User: The target is L-dopachrome isomerase from a Verrucomicrobiota bacterium: MPYLLIRTNRQISEAEQSSLLAEASQIVATSLAKPEKYVMVGYEPTSALVFDSKPDPAVFLDLRSIGIPEPARKTIAGALAKCMVERLDVSADRVYLVMTDVPAKHWGQGETTFG

The starting nanobody, numbered sequentially along its chain, is: QVQLVESGGGLVQAGGSLRLSCAASGFTIYYSIIHWYRQAPGKEREWVAAIIVIVGYTHYADSVKGRFTISRDNAKNTVYLQMNSLKPEDTAVYYCNVGRPISPIGTYDYWGQGTQVTVSA

Co-folded model of the target and the binder:
Amino acid sequence: MPYLLIRTNRQISEAEQSSLLAEASQIVATSLAKPEKYVMVGYEPTSALVFDSKPDPAVFLDLRSIGIPEPARKTIAGALAKCMVERLDVSADRVYLVMTDVPAKHWGQGETTFG
Amino acid sequence: QVQLVESGGGLVQAGGSLRLSCAASGFTIYYSIIHWYRQAPGKEREWVAAIIVIVGYTHYADSVKGRFTISRDNAKNTVYLQMNSLKPEDTAVYYCNVGRPISPIGTYDYWGQGTQVTVSA
Repeated sequence: MPYLLIRTNRQISEAEQSSLLAEASQIVATSLAKPEKYVMVGYEPTSALVFDSKPDPAVFLDLRSIGIPEPARKTIAGALAKCMVERLDVSADRVYLVMTDVPAKHWGQGETTFG
Repeated sequence: QVQLVESGGGLVQAGGSLRLSCAASGFTIYYSIIHWYRQAPGKEREWVAAIIVIVGYTHYADSVKGRFTISRDNAKNTVYLQMNSLKPEDTAVYYCNVGRPISPIGTYDYWGQGTQVTVSA
């Protein structure tokens, strides 16, 4: 059950958002070995984001999943960063990712949890 | 039945090249991340490289960067590891690995039987 939140001060068109979300969803599903039908990806632009005390383009990625395989973690990070660089036109050194491995019992769906 | 079969290992002199194959059956590699690992005698198994097949993103361990290249042939359902400028330190059994979903939350790791690579000084 992966969830990726893309927070950025880069505003892009709806068509570009759709392409970004589709590619990010494929990277997350494939890299985590999860069925894509369980992947959620959000794009949340913000007018107010600074990194290194500068308002220049930056991206913060919040990836949550029930299970994050250790061997894949650096590959996932690299692939998502490349996706952000290419689709959001941001520098790679201004893209950050947090990955949270969530216990199944702490992931709710409808009226129940997975654990 | 999900299966991975490695081939292409052998004995090579330092500075030489080998190309390993990981042939997959029972699933398509297109929607997978395929990993290469290796294990030298008396050492822990170590990660070597990975490919996220659908987007073609490759990632390498520092010890092999610039010398090893992953590629794939989707029509043959096969991933390759091209190993150039081989060193005696590269001597190991090489394995490919894929994680597959088995439930909404669970995955299972499949491993090949391995192929021996021996690099002589």

Advisor: Every structure and outcome here is a computed prediction, with no binding measurements behind it.

User: Are I33Y and I52F in the nanobody bad news for binding?

Advisor: Yes, predicted binding suffers badly. In the starting design, Ile33 in CDR1 rests against target Ser31 and Thr75, and Ile52 in CDR2 against target Thr30 and Thr75. Two aromatic rings may be too bulky for this helical surface, but the mutant has no reliable placement to confirm that. The starting design remains the baseline.

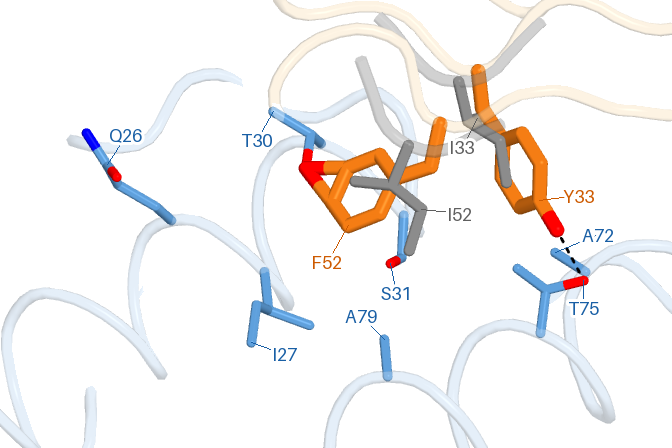
I52F and I33Y near target Thr30, Ser31 and Thr75, with old side chains gray, new ones orange and target residues blue. In every panel, a dashed line is a polar contact in that particular model; the discussion ignores those that don't recur across predictions.

User: Is the I52E, V55G, G106S mutant a poorer binder than the baseline?

Advisor: Yes, it is predicted to be far poorer. Glutamate puts a charge where Ile52 meets target Thr30 and Thr75, and glycine removes the CDR2 side chain lying against target Ile27. Gly106 in CDR3 only grazes target Lys34. Lost nonpolar packing is a plausible cause, though the mutant's position on the target is uncertain.

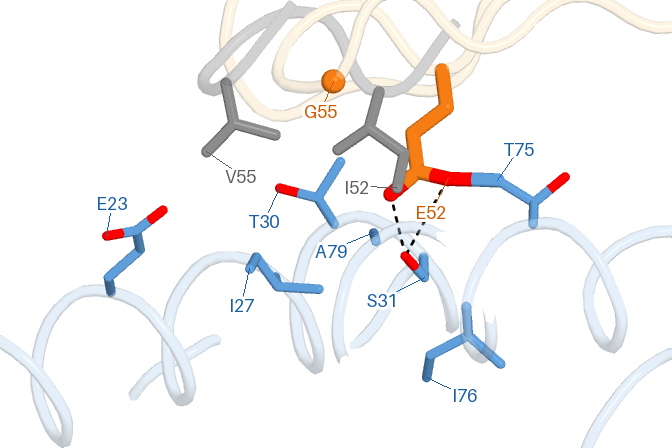
I52E and V55G beside target Ile27, Thr30 and Thr75.

User: Briefly, what do Y31N, I33L and S103N do to binding?

Advisor: They improve it in the prediction, and this mutant becomes the baseline. Leu33 keeps the contact with target Ser31 and trades target Thr75 for Ala72, so leucine's different branching may fit better. Asn31 in CDR1 just brushes target Thr30, as tyrosine does, and CDR3 position 103 has no consistent partner either way. No replacement can be credited alone.

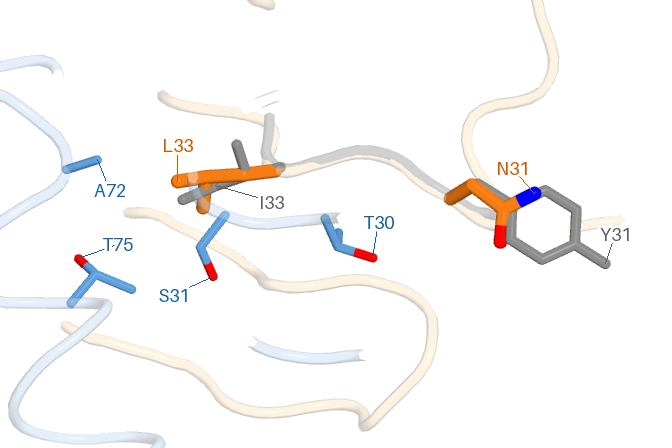
I33L and Y31N with target Thr30, Ser31, Ala72 and Thr75.

User: True or false: with Y57W, R100Y and I105V, the nanobody no longer binds as well as the baseline.

Advisor: True, it is expected to bind much less well, and no dependable complex emerges. In the baseline, Tyr57 in CDR2 lies along target Thr75, Gly78, Ala79 and Lys82. In CDR3, Ile105 reaches target Ile66 and Phe114, while Arg100 skims target Ala33. Tryptophan might crowd the helix, and valine might fall short of the hydrophobic pair.

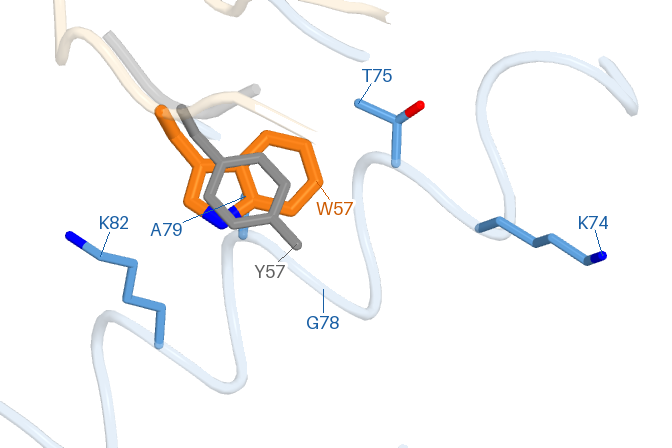
Y57W beside target Thr75, Gly78, Ala79 and Lys82.

User: Do N31S, L33I and T107Y bring a gain in affinity?

Advisor: No, they reduce predicted affinity. Ile33 gives up target Ala72 for Thr30 and Thr75, while binder position 31 stays peripheral. Tyr107 in CDR3 keeps target Ala33 and adds Pro69. Elsewhere, binder Pro101 gains target Lys34, and binder Ile54 loses target Thr30. The result fits a preference for leucine at 33 without proving it.

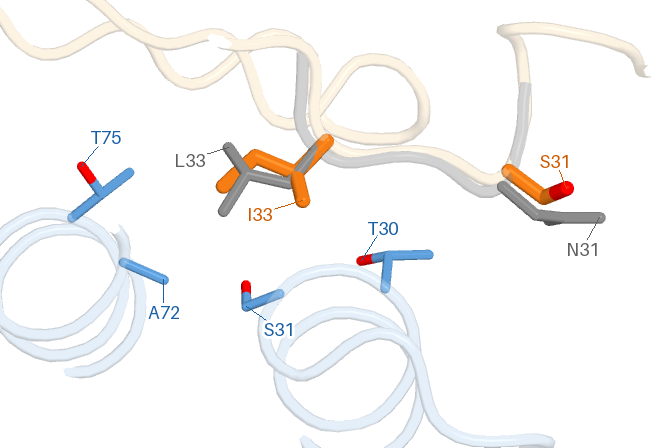
L33I and N31S near target Thr30, Ser31, Ala72 and Thr75.

User: Are I54V, Y57H and T107S bad news for binding?

Advisor: Yes, modelled binding suffers. His57 hydrogen-bonds to the backbone of target Ala79 but loses target Thr75 and Lys82. Val54 in CDR2 keeps target Gln26 without Thr30, and Ser107 hardly reaches target Ala33. Binder Pro101 gains target Lys34, and binder Pro104 forms a backbone hydrogen bond with target Met1, yet these apparently cannot offset the packing lost with smaller side chains.

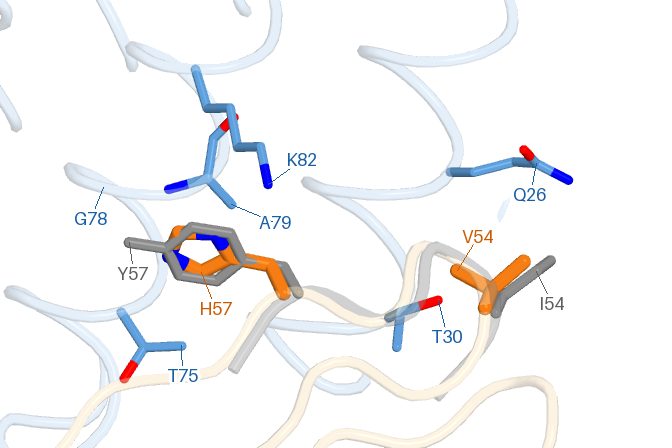
Y57H and I54V with target Gln26, Thr30, Thr75, Ala79 and Lys82.

User: Is the I52V, H59W, G106R mutant a poorer binder than the baseline?

Advisor: Yes, a much poorer one by prediction, with no trustworthy bound arrangement. Baseline His59 in CDR2 sits against target Lys74 and Thr75 and hydrogen-bonds to the latter, a geometry tryptophan may not reproduce. Valine also shortens the side chain facing target Thr30 and Thr75, and arginine brings bulk and positive charge near target Lys34. Any of these could contribute.

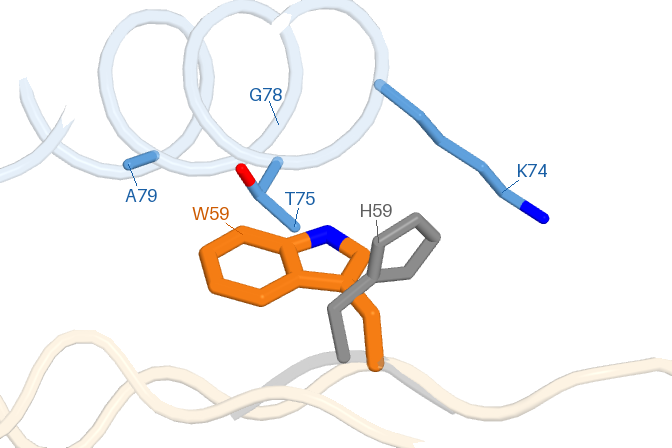
H59W beside target Lys74 and Thr75.

User: Briefly, how do Y57V, R100E and P101I affect binding?

Advisor: They severely impair computed binding. Valine probably cannot span the target helix from Thr75 to Lys82 as Tyr57 does. Pro101, which meets target Ala33 and Pro35, gives way to a more flexible residue, and the charge at neighboring position 100 reverses. The mutant cannot be placed with confidence, so its contacts are unknown.

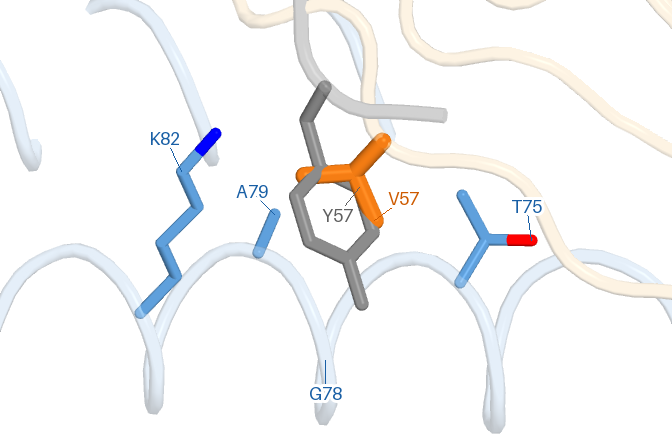
Y57V near target Thr75, Gly78, Ala79 and Lys82.

User: True or false: L33H, I52D and P104R leave the nanobody binding less well than the baseline.

Advisor: True, predicted binding is far weaker, and the docking is unresolved. Leu33 and Ile52 supply nonpolar contact with target Thr30, Ser31, Ala72 and Thr75, where burying histidine or aspartate is likely to be costly. Arginine also replaces the CDR3 proline ring that rests on target Tyr38.

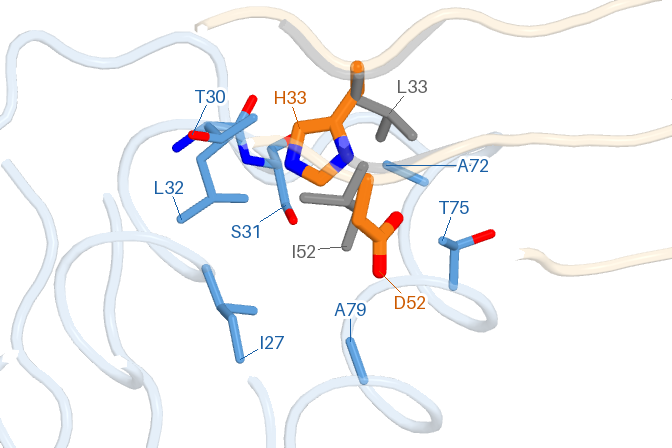
L33H and I52D laid onto the baseline's pose, near target Thr30, Ser31, Ala72 and Thr75.

User: Are I54V and G99A a gain-of-affinity pair?

Advisor: Yes, predicted affinity improves, and both join Y31N, I33L and S103N in the baseline. Val54 meets target Gln26 and Thr30 just as isoleucine does, and Ala99 in CDR3, like glycine, only grazes target Ala33. The contacts do not explain the gain. Alanine may stiffen the loop, but neither replacement is tested alone, and I54V also appears in an earlier mutant that fares worse.

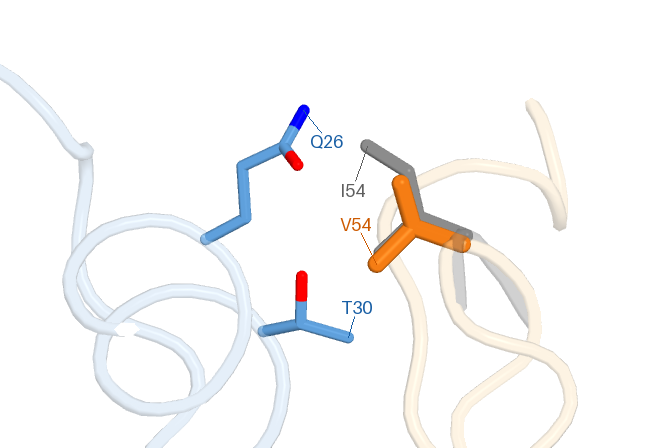
I54V beside target Gln26 and Thr30.

User: Do Y30F and A50L spell bad news for binding?

Advisor: Yes, expected binding drops sharply. Phe30 in CDR1 loses tyrosine's faint contact with target Gln26. Leu50 in CDR2 presses on target Thr75, which alanine scarcely reaches, but binder Leu33, His35 and Tyr57 lose target Ala72, Pro71 and Thr75, respectively. The larger side chain may act as a wedge, holding its neighbors off the helix.

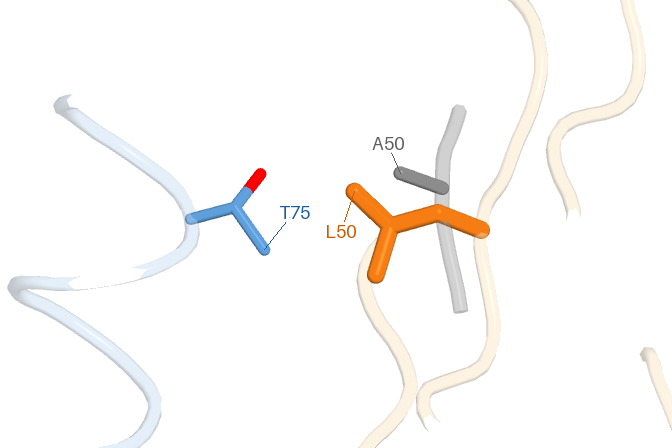
A50L next to target Thr75.

User: Is the R100K, P101L, G106R mutant a poorer binder than the baseline?

Advisor: Yes, it is modelled as poorer. Leu101 keeps target Pro35 but loses Ala33, Lys100 stays marginal, and Arg106 finds no stable partner. Along CDR3, Pro104 leaves target Tyr38, Ile105 loses its backbone hydrogen bond to target Lys34, and Thr107 leaves target Ala33. This suggests that the loop's shape depends on the rigid proline, the flexible glycine or both.

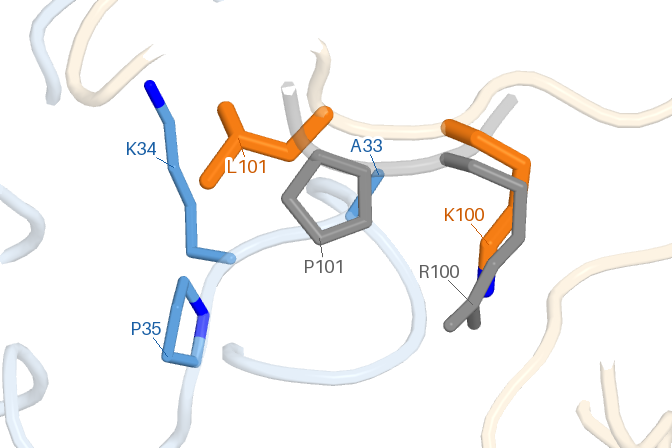
P101L and R100K near target Ala33, Lys34 and Pro35.

User: In brief, what about V54I, N103S and T107D?

Advisor: They impair predicted binding. Ile54 retains target Gln26 but loses Thr30, Ser103 lightly brushes target Pro35, and Asp107 still contacts target Ala33. A charge against that nonpolar alanine may be unfavorable, though its effect cannot be separated from the other replacements.

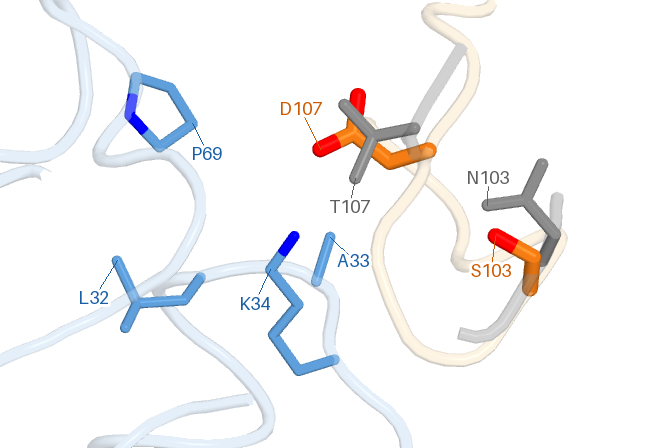
T107D and N103S with target Ala33, Lys34 and Pro69.

User: True or false: with Y30F, N31S and S32I, binding falls short of the baseline.

Advisor: True, it is computed to be weaker. These CDR1 positions lie at the edge of the interface: Phe30 loses a glancing contact with target Gln26, while binder positions 31 and 32 still only skim target Thr30. Binder Ile52, however, loses its packing against that threonine, which hints at an indirect effect through loop shape.

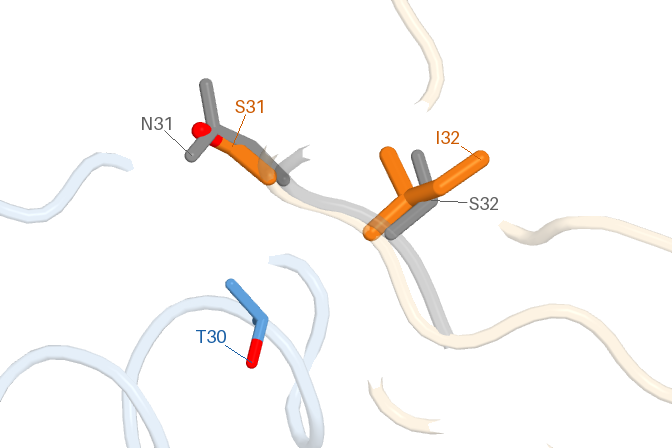
N31S and S32I beside target Thr30.

User: Do S32R, L33F and R100H raise affinity?

Advisor: No, they greatly reduce predicted affinity. Phe33 keeps target Ser31 and Ala72 and adds Thr30 and Thr75. Arg32 remains at the fringe of target Thr30, and His100 loses a slight contact with target Ala33. The contacts alone do not account for so large a drop, although the ring may crowd a space that suits leucine.

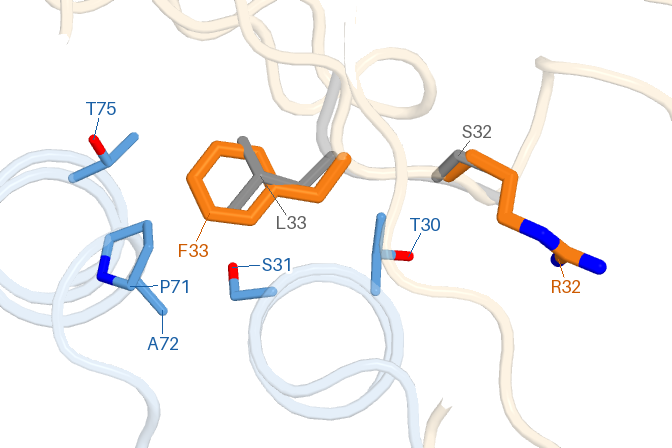
L33F and S32R near target Thr30, Ser31, Ala72 and Thr75.

User: Are S32K and Y57H bad news for binding?

Advisor: Yes, predicted binding suffers heavily. His57 keeps target Thr75, Gly78 and Ala79 and hydrogen-bonds to that alanine's backbone, but again misses target Lys82. Binder His59 loses its hydrogen bond to target Thr75. Lys32 hardly engages target Thr30, although the backbone of binder Asn31 gains a hydrogen bond there. Both His57 mutants fare worse, which suggests that tyrosine's longer reach matters.

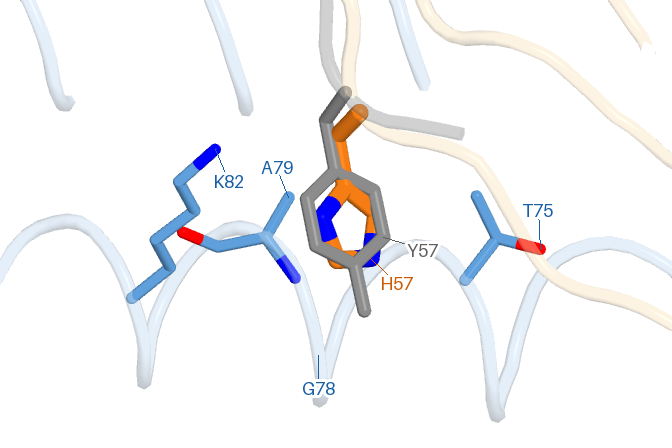
Y57H beside target Thr75, Gly78, Ala79 and Lys82.

User: Which design comes out best overall?

Advisor: The one carrying Y31N, I33L, I54V, G99A and S103N, which has a confidently modelled interface and is predicted to bind far better than the start: QVQLVESGGGLVQAGGSLRLSCAASGFTIYNSLIHWYRQAPGKEREWVAAIIVVVGYTHYADSVKGRFTISRDNAKNTVYLQMNSLKPEDTAVYYCNVARPINPIGTYDYWGQGTQVTVSA

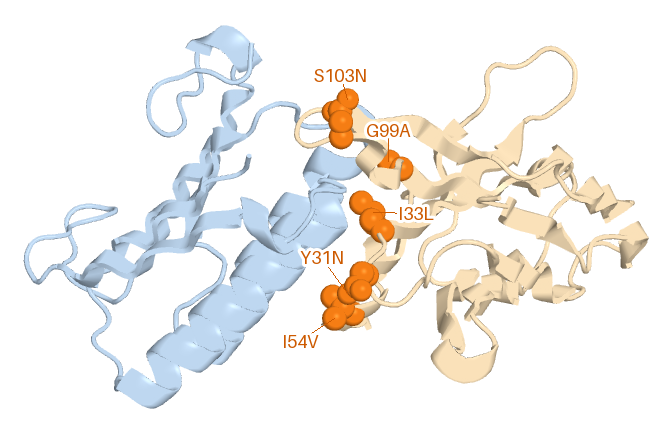
The whole final complex, with the target pale blue, the binder pale orange and side chains that differ from the start as orange spheres.

User: What does this target want from a binder?

Advisor: The predictions favor medium-sized aliphatic side chains against its helices: Leu33 on target Ser31 and Ala72, Ile52 on target Thr30 and Thr75, Val54 on target Gln26 and Thr30, and Val55 on target Glu23 and Ile27. Rings complete that surface, with Tyr57 reaching from target Thr75 to Lys82, His59 hydrogen-bonding to target Thr75, and His35 meeting target Pro71.

In CDR3, they favor Pro101 on target Ala33 and Pro35, Pro104 on target Tyr38, and a compact, uncharged Thr107 on target Ala33. Hydrophobic Ile105 meets target Ile66 and Phe114 while its backbone hydrogen-bonds to target Lys34.

They disfavor extra bulk at binder positions 32 and 50, aromatic rings at 33, charge or a change of size at 52, and replacing Tyr57, His59, Gly106 or the CDR3 prolines. Because every mutant combines replacements, these preferences are inferences, but added contacts repeatedly fail to improve predicted binding when the surrounding fit is disturbed.